# Fitting a minibinder to a bacterial Roadblock/LAMTOR2 domain-containing protein

The surface covered on this Roadblock/LAMTOR2 domain-containing protein was a helical face rich in glycine, alanine and leucine, bordered by acidic loops and an arginine. A 63-residue minibinder lay against it with its second and third helices.

Target sequence: MNTTTATISKSEKIKDVLNRFRSISPDIFGASVITMEGFMVASVTLSEIDEGLVGGLTAAMLGVGERIASEMMNSRMSQIYVKSDNGYIICNSINEETVLVSLVNSDAKLGLIFLEIRRILPDLASLI

Starting binder: MTEKERTIATLERLAKEVPSFAQGANGMIRKLRSLSDDDPELPIFIDASIAFIDLVYWREAQR

A model of the two together, with the target as the first chain:
């Protein structure tokens, strides 16, 4: 078994899925997989980012969301997003430890974006 | 020690003690160090850093 080779290429396989996801809609301009601890597993974005800072900030937000879902709904958090003037940052749980982060234009039709996210999540889950 | 310095020290300790959080902790440290002591954004970012620190404690308590 080529487990070591598969592990090295795992990030590349995830990037391939993220690129496919980004290409589905012109409104999706970035996508990342982040752990719940804030480690950026893979990212496809058009601009340079500080992976640690973005990962850390995102993890802090996700942790609060998870605690709210637990306290108020006795459940796991599945989705959280931030609406800004320049677009949306949409986070969707892939599994207990990882999250898809989607960067989406402010004029996007979110219903369509959510459907595309639902379609891609199983592909990501199979790789992680 | 200032609140900024205490926050950085805590993040440094956690990055060392809990490696899975190190990348995030180091990012927070870099941002805190980039903010001058009188920067109006500093208190806001200290609060964000405390939220991250709380996440680390919460996840560790569940182990």
């Amino acid at each position: 078994m080529n487990t070591t080779t598969a592990t090295i290429s795992k990030s590349e396989k995830i990037k391939d899925v993220l690129n496919r996801f980004r290409s589905i809609s012109p409104d999706i301009f970035g996508a990342s997989v982040i752990t719940m601890e804030g480690f950026m597993v893979a990212s496809v974005t058009l601009s340079e980012i500080d992976e640690g800072l973005v990962g850390g900030l995102t993890a802090a937000m996700l942790g609060v969301g998870e605690r709210i879902a637990s306290e108020m709904m006795n459940s796991r958090m599945s989705q959280i997003y931030v609406k800004s003037d320049n677009g949306y940052i949409i986070c969707n749980s892939i599994n207990e430890e990882t999250v898809l982060v989607s960067l989406v234009n402010s004029d996007a039709k979110l219903g369509l974006i959510f459907l595309e996210i639902r379609r891609i999540l199983p592909d990501l889950a199979s790789l992680i | 020690m200032t609140e900024k310095e205490r926050t950085i020290a805590t993040l440094e300790r956690l990055a060392k003690e809990v490696p899975s959080f190190a990348q995030g902790a180091n990012g927070m440290i870099r941002k805190l160090r980039s903010l001058s002591d009188d920067d109006p954004e500093l208190p806001i970012f200290i609060d964000a850093s405390i939220a991250f620190i709380d996440l680390v404690y919460w996840r560790e308590a569940q182990r």

All structures and effects here are predictions from a structural model, unverified by experiment. Each variant was made from, and compared with, the incumbent, meaning the best design up to that point.

## The helical face and its rim

The variant with M28->L and W58->Y was predicted to bind much more strongly than the starting design. Binder L28 kept target L57 but let go of G56, while binder Y58 kept target R67 but left E66. The shrinking contacts did not explain the gain, and neither replacement was tested alone. Both were carried forward.

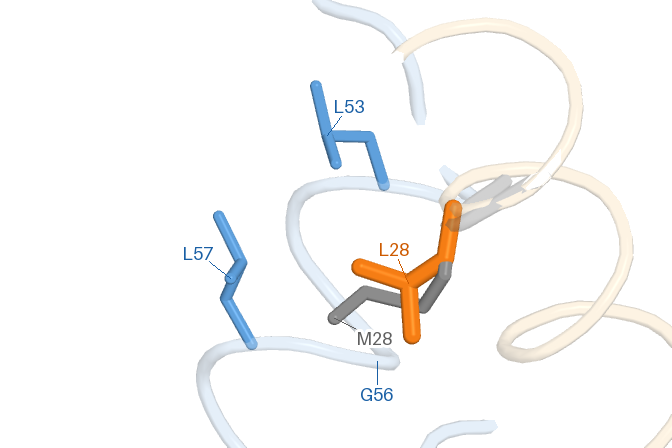
M28->L near target L53, G56 and L57, with the old side chain gray, the new one orange and target residues blue. In every panel, a dashed line is a polar contact in that particular model; the text counts only contacts that most of the models share.

For modelled binding, G27->V with A51->Y was highly detrimental. Binder G27 had grazed target D50, G52 and L53, and binder A51 had grazed target A60. The variant could not be placed reliably, perhaps because larger side chains lacked room there.

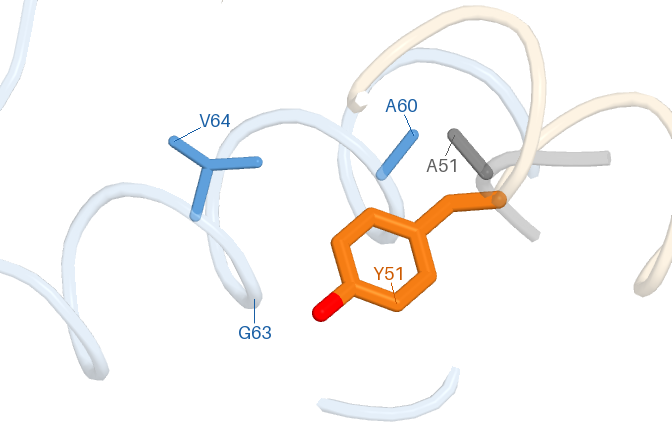
A51->Y near target A60, G63 and V64.

## The third helix and the loop at target M36

S36->P, L55->H and Y57->N together were expected to raise affinity, and all entered the incumbent. Binder L55 had rested against target A59, whereas histidine also reached G63 and hydrogen-bonded to the M36 backbone. Elsewhere, binder L28 gained target G56, and binder F52 gained target A59. Binder positions 36 and 57 made no lasting contact, so the histidine was the plausible, though unproven, contributor.

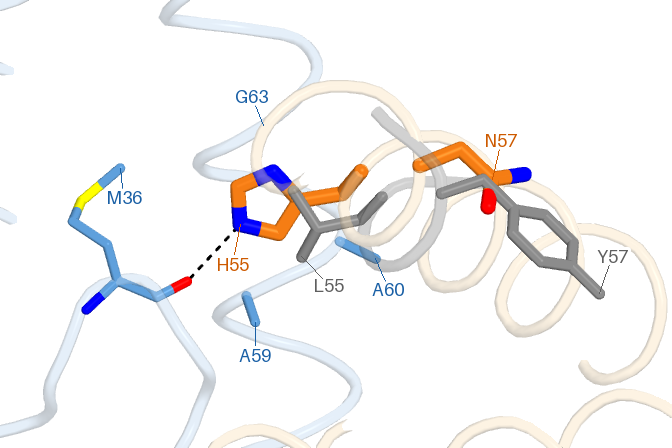
L55->H and Y57->N with target M36, A59, A60 and G63.

P36->A and H55->Q, when placed in the incumbent, left predicted binding about where it was, and were not kept. Glutamine preserved the hydrogen bond to target M36 without the packing against A59 and G63, while binder A51 settled against target A60. This suggested that the polar bond mattered more than the ring.

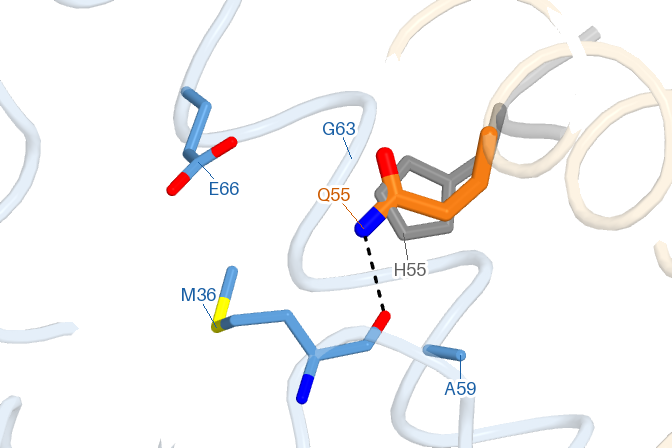
H55->Q near target M36, A59, G63 and E66.

The H55->S, R59->E variant was predicted to bind far more weakly than the incumbent, and had no dependable bound arrangement. Binder R59 had formed salt bridges with target E37 and E97, which would probably repel a glutamate. Serine may also have been too short to reach target M36.

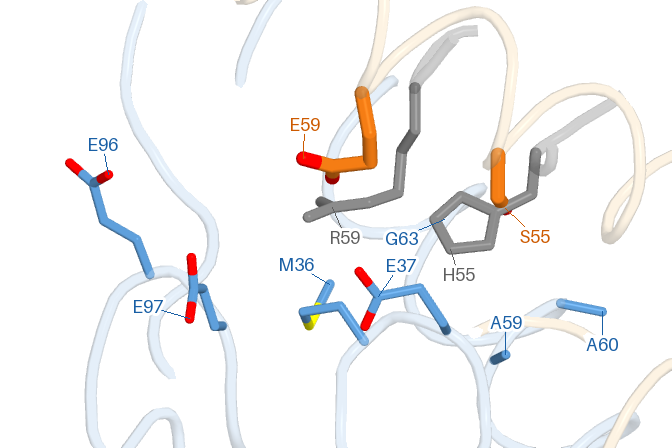
H55->S and R59->E near target M36, E37 and E97.

For computed binding, F52->L with H55->A was severely detrimental. No trustworthy complex emerged, but the replacements removed both the ring covering target G56 and A59 and the side chain bonding to target M36.

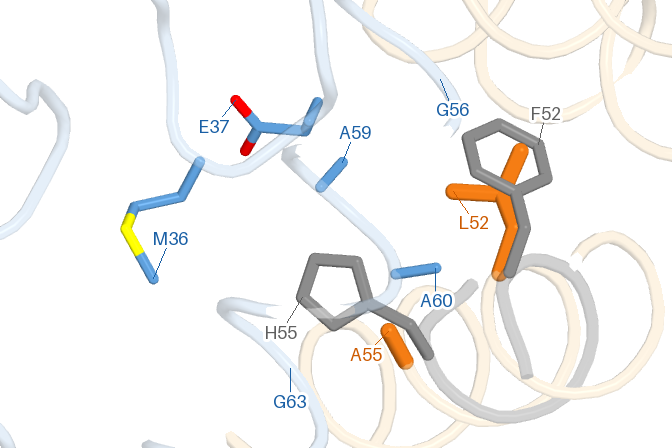
F52->L and H55->A near target M36, G56, A59 and G63.

## Away from the contact surface

V18->L and L32->V in the binder were expected to raise affinity, and both were carried forward. Neither position touched the target steadily before or after, so the contacts offered no explanation. A change in the binder's own packing was one possibility.

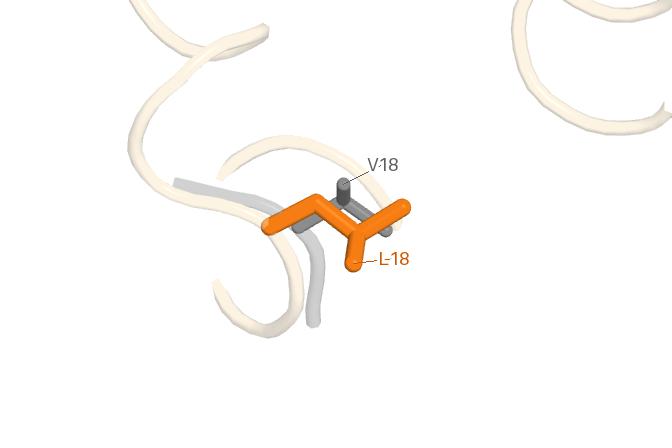
V18->L, with no target residue near enough to draw.

## The patch from target L53 to R67

K31->R and H55->I, placed in the new incumbent, shifted predicted binding sharply for the worse. Arginine leaned on target L53 as lysine had. Isoleucine, whose side chain cannot hydrogen-bond, lost target M36 and A59 and kept only G63. Binder D54 also lost its salt bridge to target R67, and binder R59 its contact with target M36.

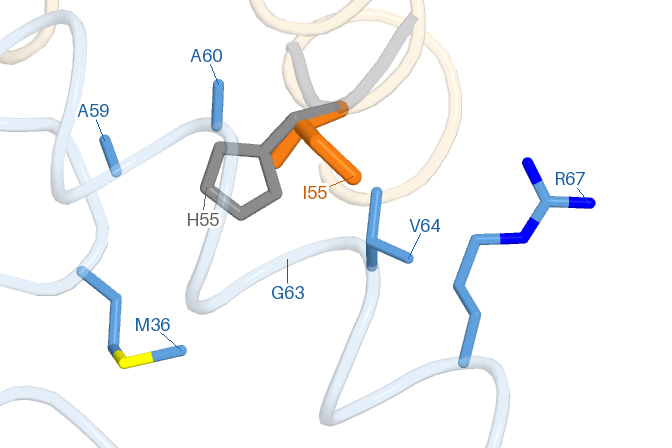
H55->I near target M36, A59, G63 and R67.

The variant with K31->R, F52->W and Y58->F was predicted to bind much more weakly. Binder positions 31 and 58 kept their partners, but tryptophan traded target A59 for A60, and binder L28 lost target G56. The larger ring may have fitted this shallow patch poorly.

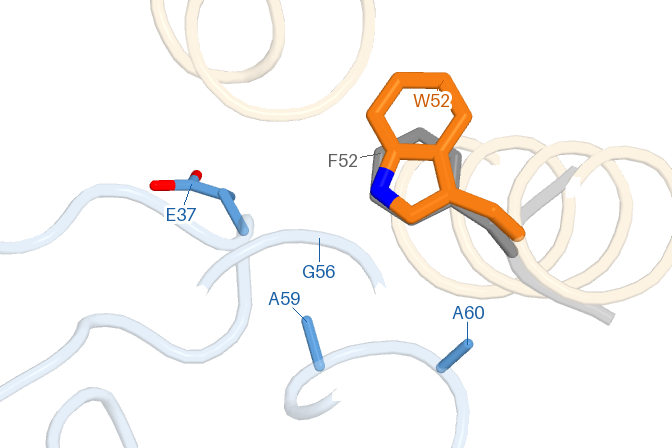
F52->W near target E37, G56, A59 and A60.

For modelled binding, combining L28->I, A48->I and F52->V was very detrimental, leaving the binder's placement uncertain. The original residues had faced target G56, L57, A59 and A60. All the new ones were beta-branched, a shape that suits helices less well and might have disturbed the fit.

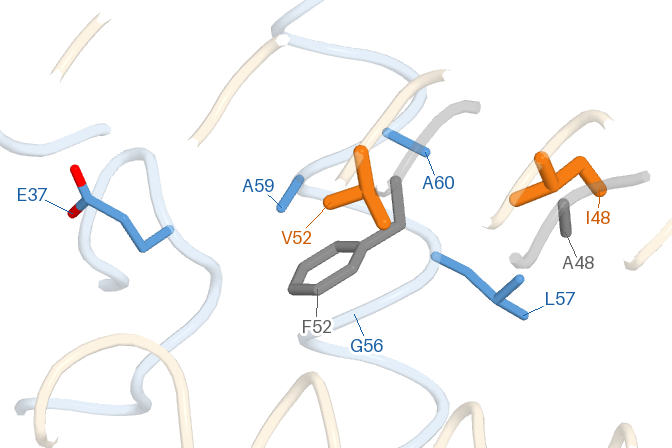
F52->V and A48->I near target G56, L57, A59 and A60.

L28->M with F52->Y was expected to leave affinity roughly intact, so the incumbent stayed. Methionine covered target G56 and L57 just as leucine had. Tyrosine kept target G56 and A59, adding A60 and a hydrogen bond to the E37 backbone. A ring of phenylalanine's size seemed to suit the site, although the extra contacts brought no net gain.

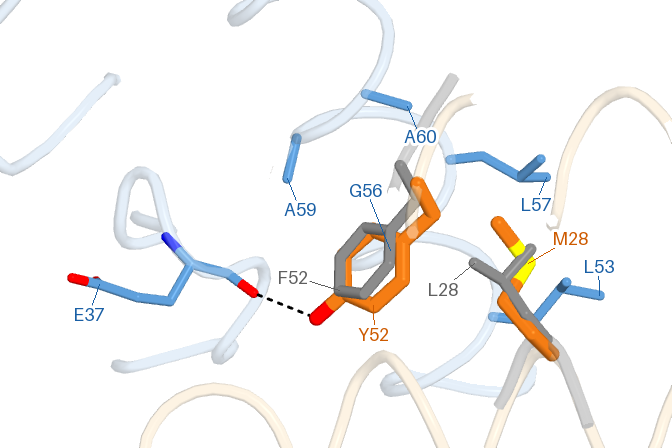
F52->Y and L28->M near target E37, G56, L57, A59 and A60.

A51->E and F52->M in the incumbent moved computed binding steeply downward. Methionine held target A59 but lost G56, where a flat ring could lie close to the backbone. Glutamate brought a charge against nonpolar target V64, and the bridge from binder D54 to target R67 disappeared.

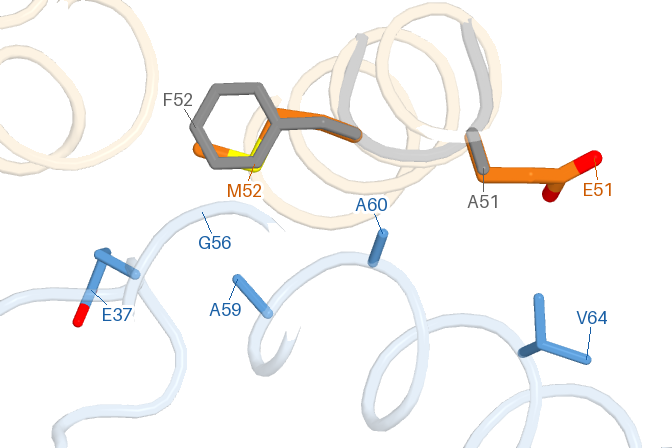
F52->M and A51->E near target G56, A59, A60 and V64.

## The charged edges

The R30->L, A51->Q variant was predicted to bind more weakly. Leucine gave up the salt bridge to target D50, a likely cost, while glutamine only brushed target A60 and V64. Binder Q23 also slipped off target G52.

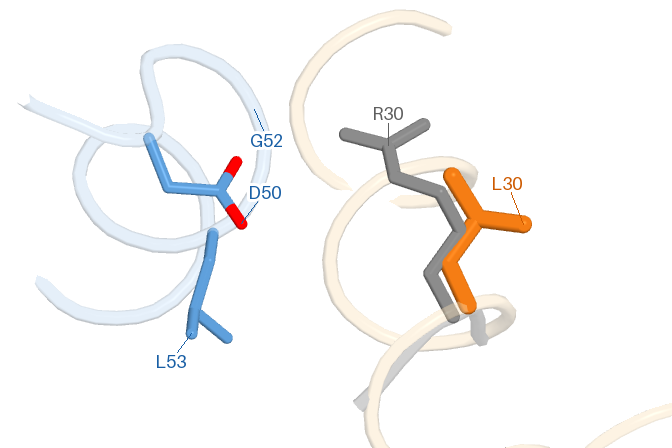
R30->L near target D50, G52 and L53.

For predicted binding, H55->A with Y58->W was detrimental. Alanine lost the bond to target M36 and scarcely reached A59 and G63, and binder D54 parted from target R67. Tryptophan added target E66, apparently without making up the difference.

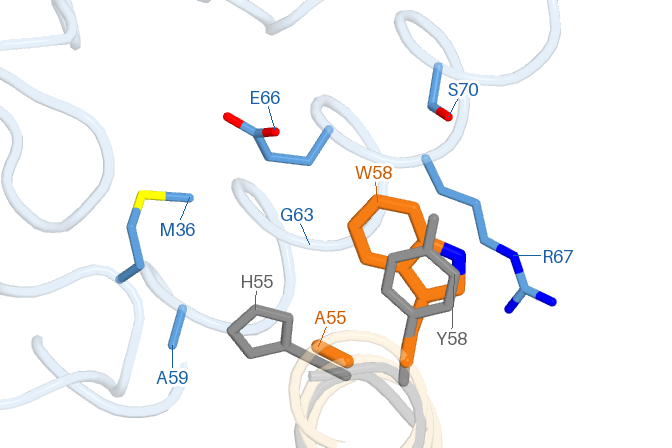
H55->A and Y58->W near target M36, G63, E66 and R67.

## The second helix and its neighbours

F21->K, G24->Q and M28->L's reverse, L28->M, were expected to lower affinity greatly. Binder positions 21 and 28 kept their partners. Glutamine, replacing a glycine that had made only glancing contact, bonded to the target E37 backbone and pressed against G38, G55 and G56. It may have crowded its neighbours, since binder Q23 lost target F39 and M40, and binder S20 lost target E37.

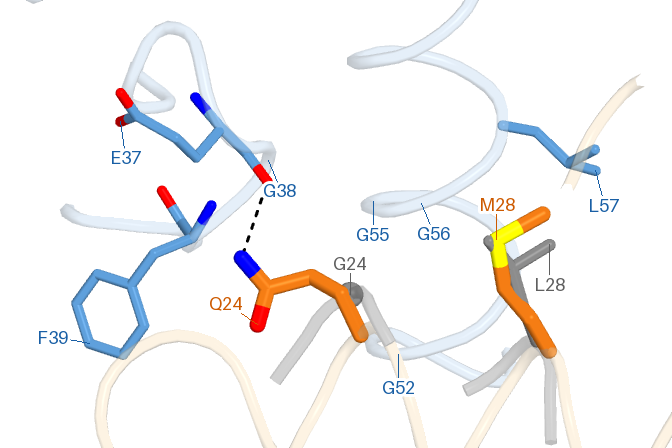
G24->Q and L28->M near target E37, G38, G55, G56 and L57.

L28->E and A51->T, placed in the incumbent, shifted modelled binding unfavorably. Glutamate swapped leucine's packing against target G56 and L57 for a hydrogen bond to the L57 backbone, probably a poor trade on a nonpolar surface. Threonine met target A60, but binder F45 lost target L57 and binder F52 lost target A59.

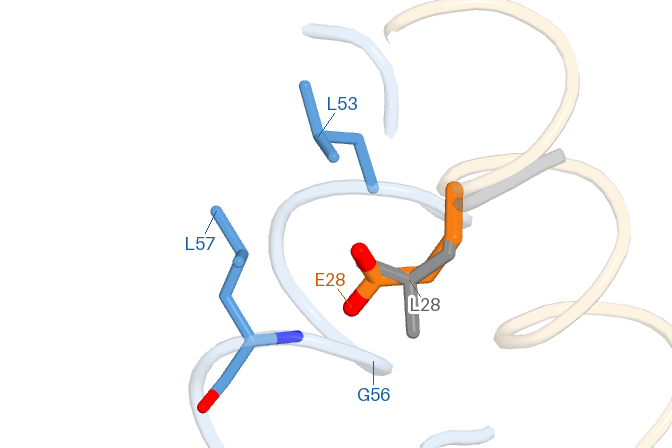
L28->E near target L53, G56 and L57.

The variant with F21->Y, R30->V and K31->V was predicted to bind far more weakly. The original residues had engaged target E37, D50 and L53 respectively, and short, neutral valines seemed unlikely to match the reach of arginine and lysine. Without a reliable complex, the cause remained open.

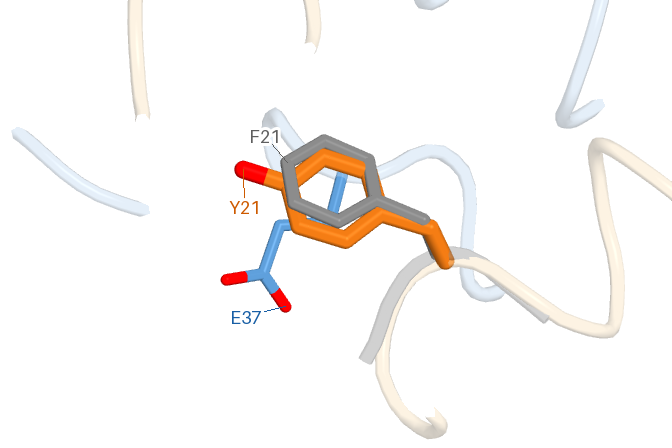
F21->Y beside target E37.

For computed binding, Q23->L with F45->I was detrimental. Leucine still lay against target F39 and G52 but could not hydrogen-bond to the M40 backbone, and isoleucine fell out of contact with target L57. A new salt bridge from binder R63 to target E37 evidently did not compensate.

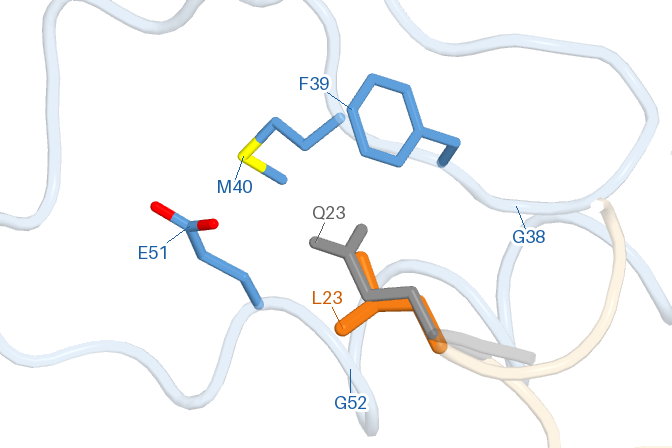
Q23->L near target F39, M40 and G52.

## Along the third helix

F45->Y, H55->Y and R59->M were expected to lower affinity substantially. Binder Y55 retained the bond to target M36 and the packing against A59 and G63. However, binder Y45 hardly reached target L57, and methionine lost the salt bridges to target E37 and E97. The missing charge was a reasonable suspect, though it was not isolated.

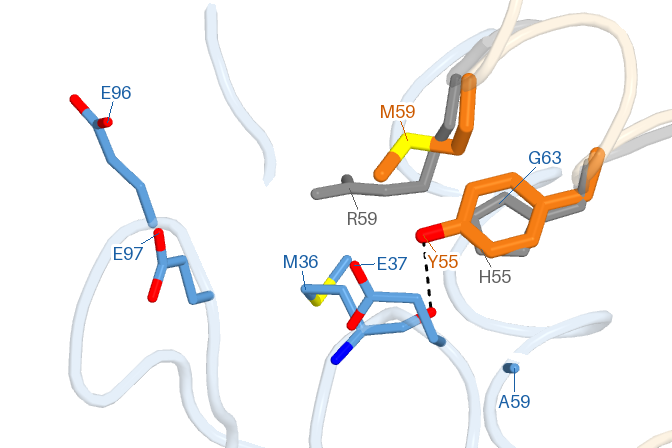
H55->Y and R59->M near target M36, E37, G63 and E97.

## What this surface wants

The best design overall carried V18->L, M28->L, L32->V, S36->P, L55->H, Y57->N and W58->Y. It was predicted to bind far better than the start, with a confidently modelled interface.

Final binder: MTEKERTIATLERLAKELPSFAQGANGLIRKVRSLPDDDPELPIFIDASIAFIDHVNYREAQR

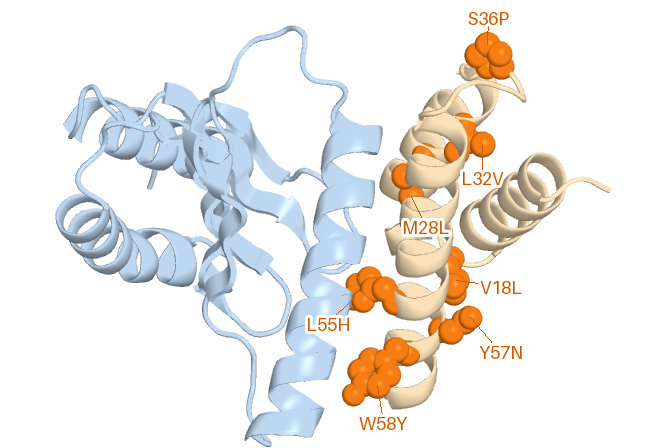
The whole final complex, with the target pale blue, the binder pale orange and side chains that differ from the start as orange spheres.

The predictions favored a nonpolar centre on the binder: leucine or methionine at 28 and phenylalanine at 45 over target L57, and phenylalanine or tyrosine at 52 over target G56 and A59. Beside it they favored hydrogen bonds to the target's loop backbone, from binder Q23 to target M40 and from histidine or glutamine at binder 55 to target M36. At the rim they favored complementary charges, pairing binder R30 with target D50, binder R59 with target E37 and E97, and binder D54 with target R67, against which binder Y58 also rested.

The predictions disfavored enlarging binder G24, G27 or A51, putting a charge at 28, using tryptophan or a nonaromatic residue at 52, and removing the backbone hydrogen bonds or rim arginines. Because every variant combined replacements, these preferences remained inferences about the individual positions.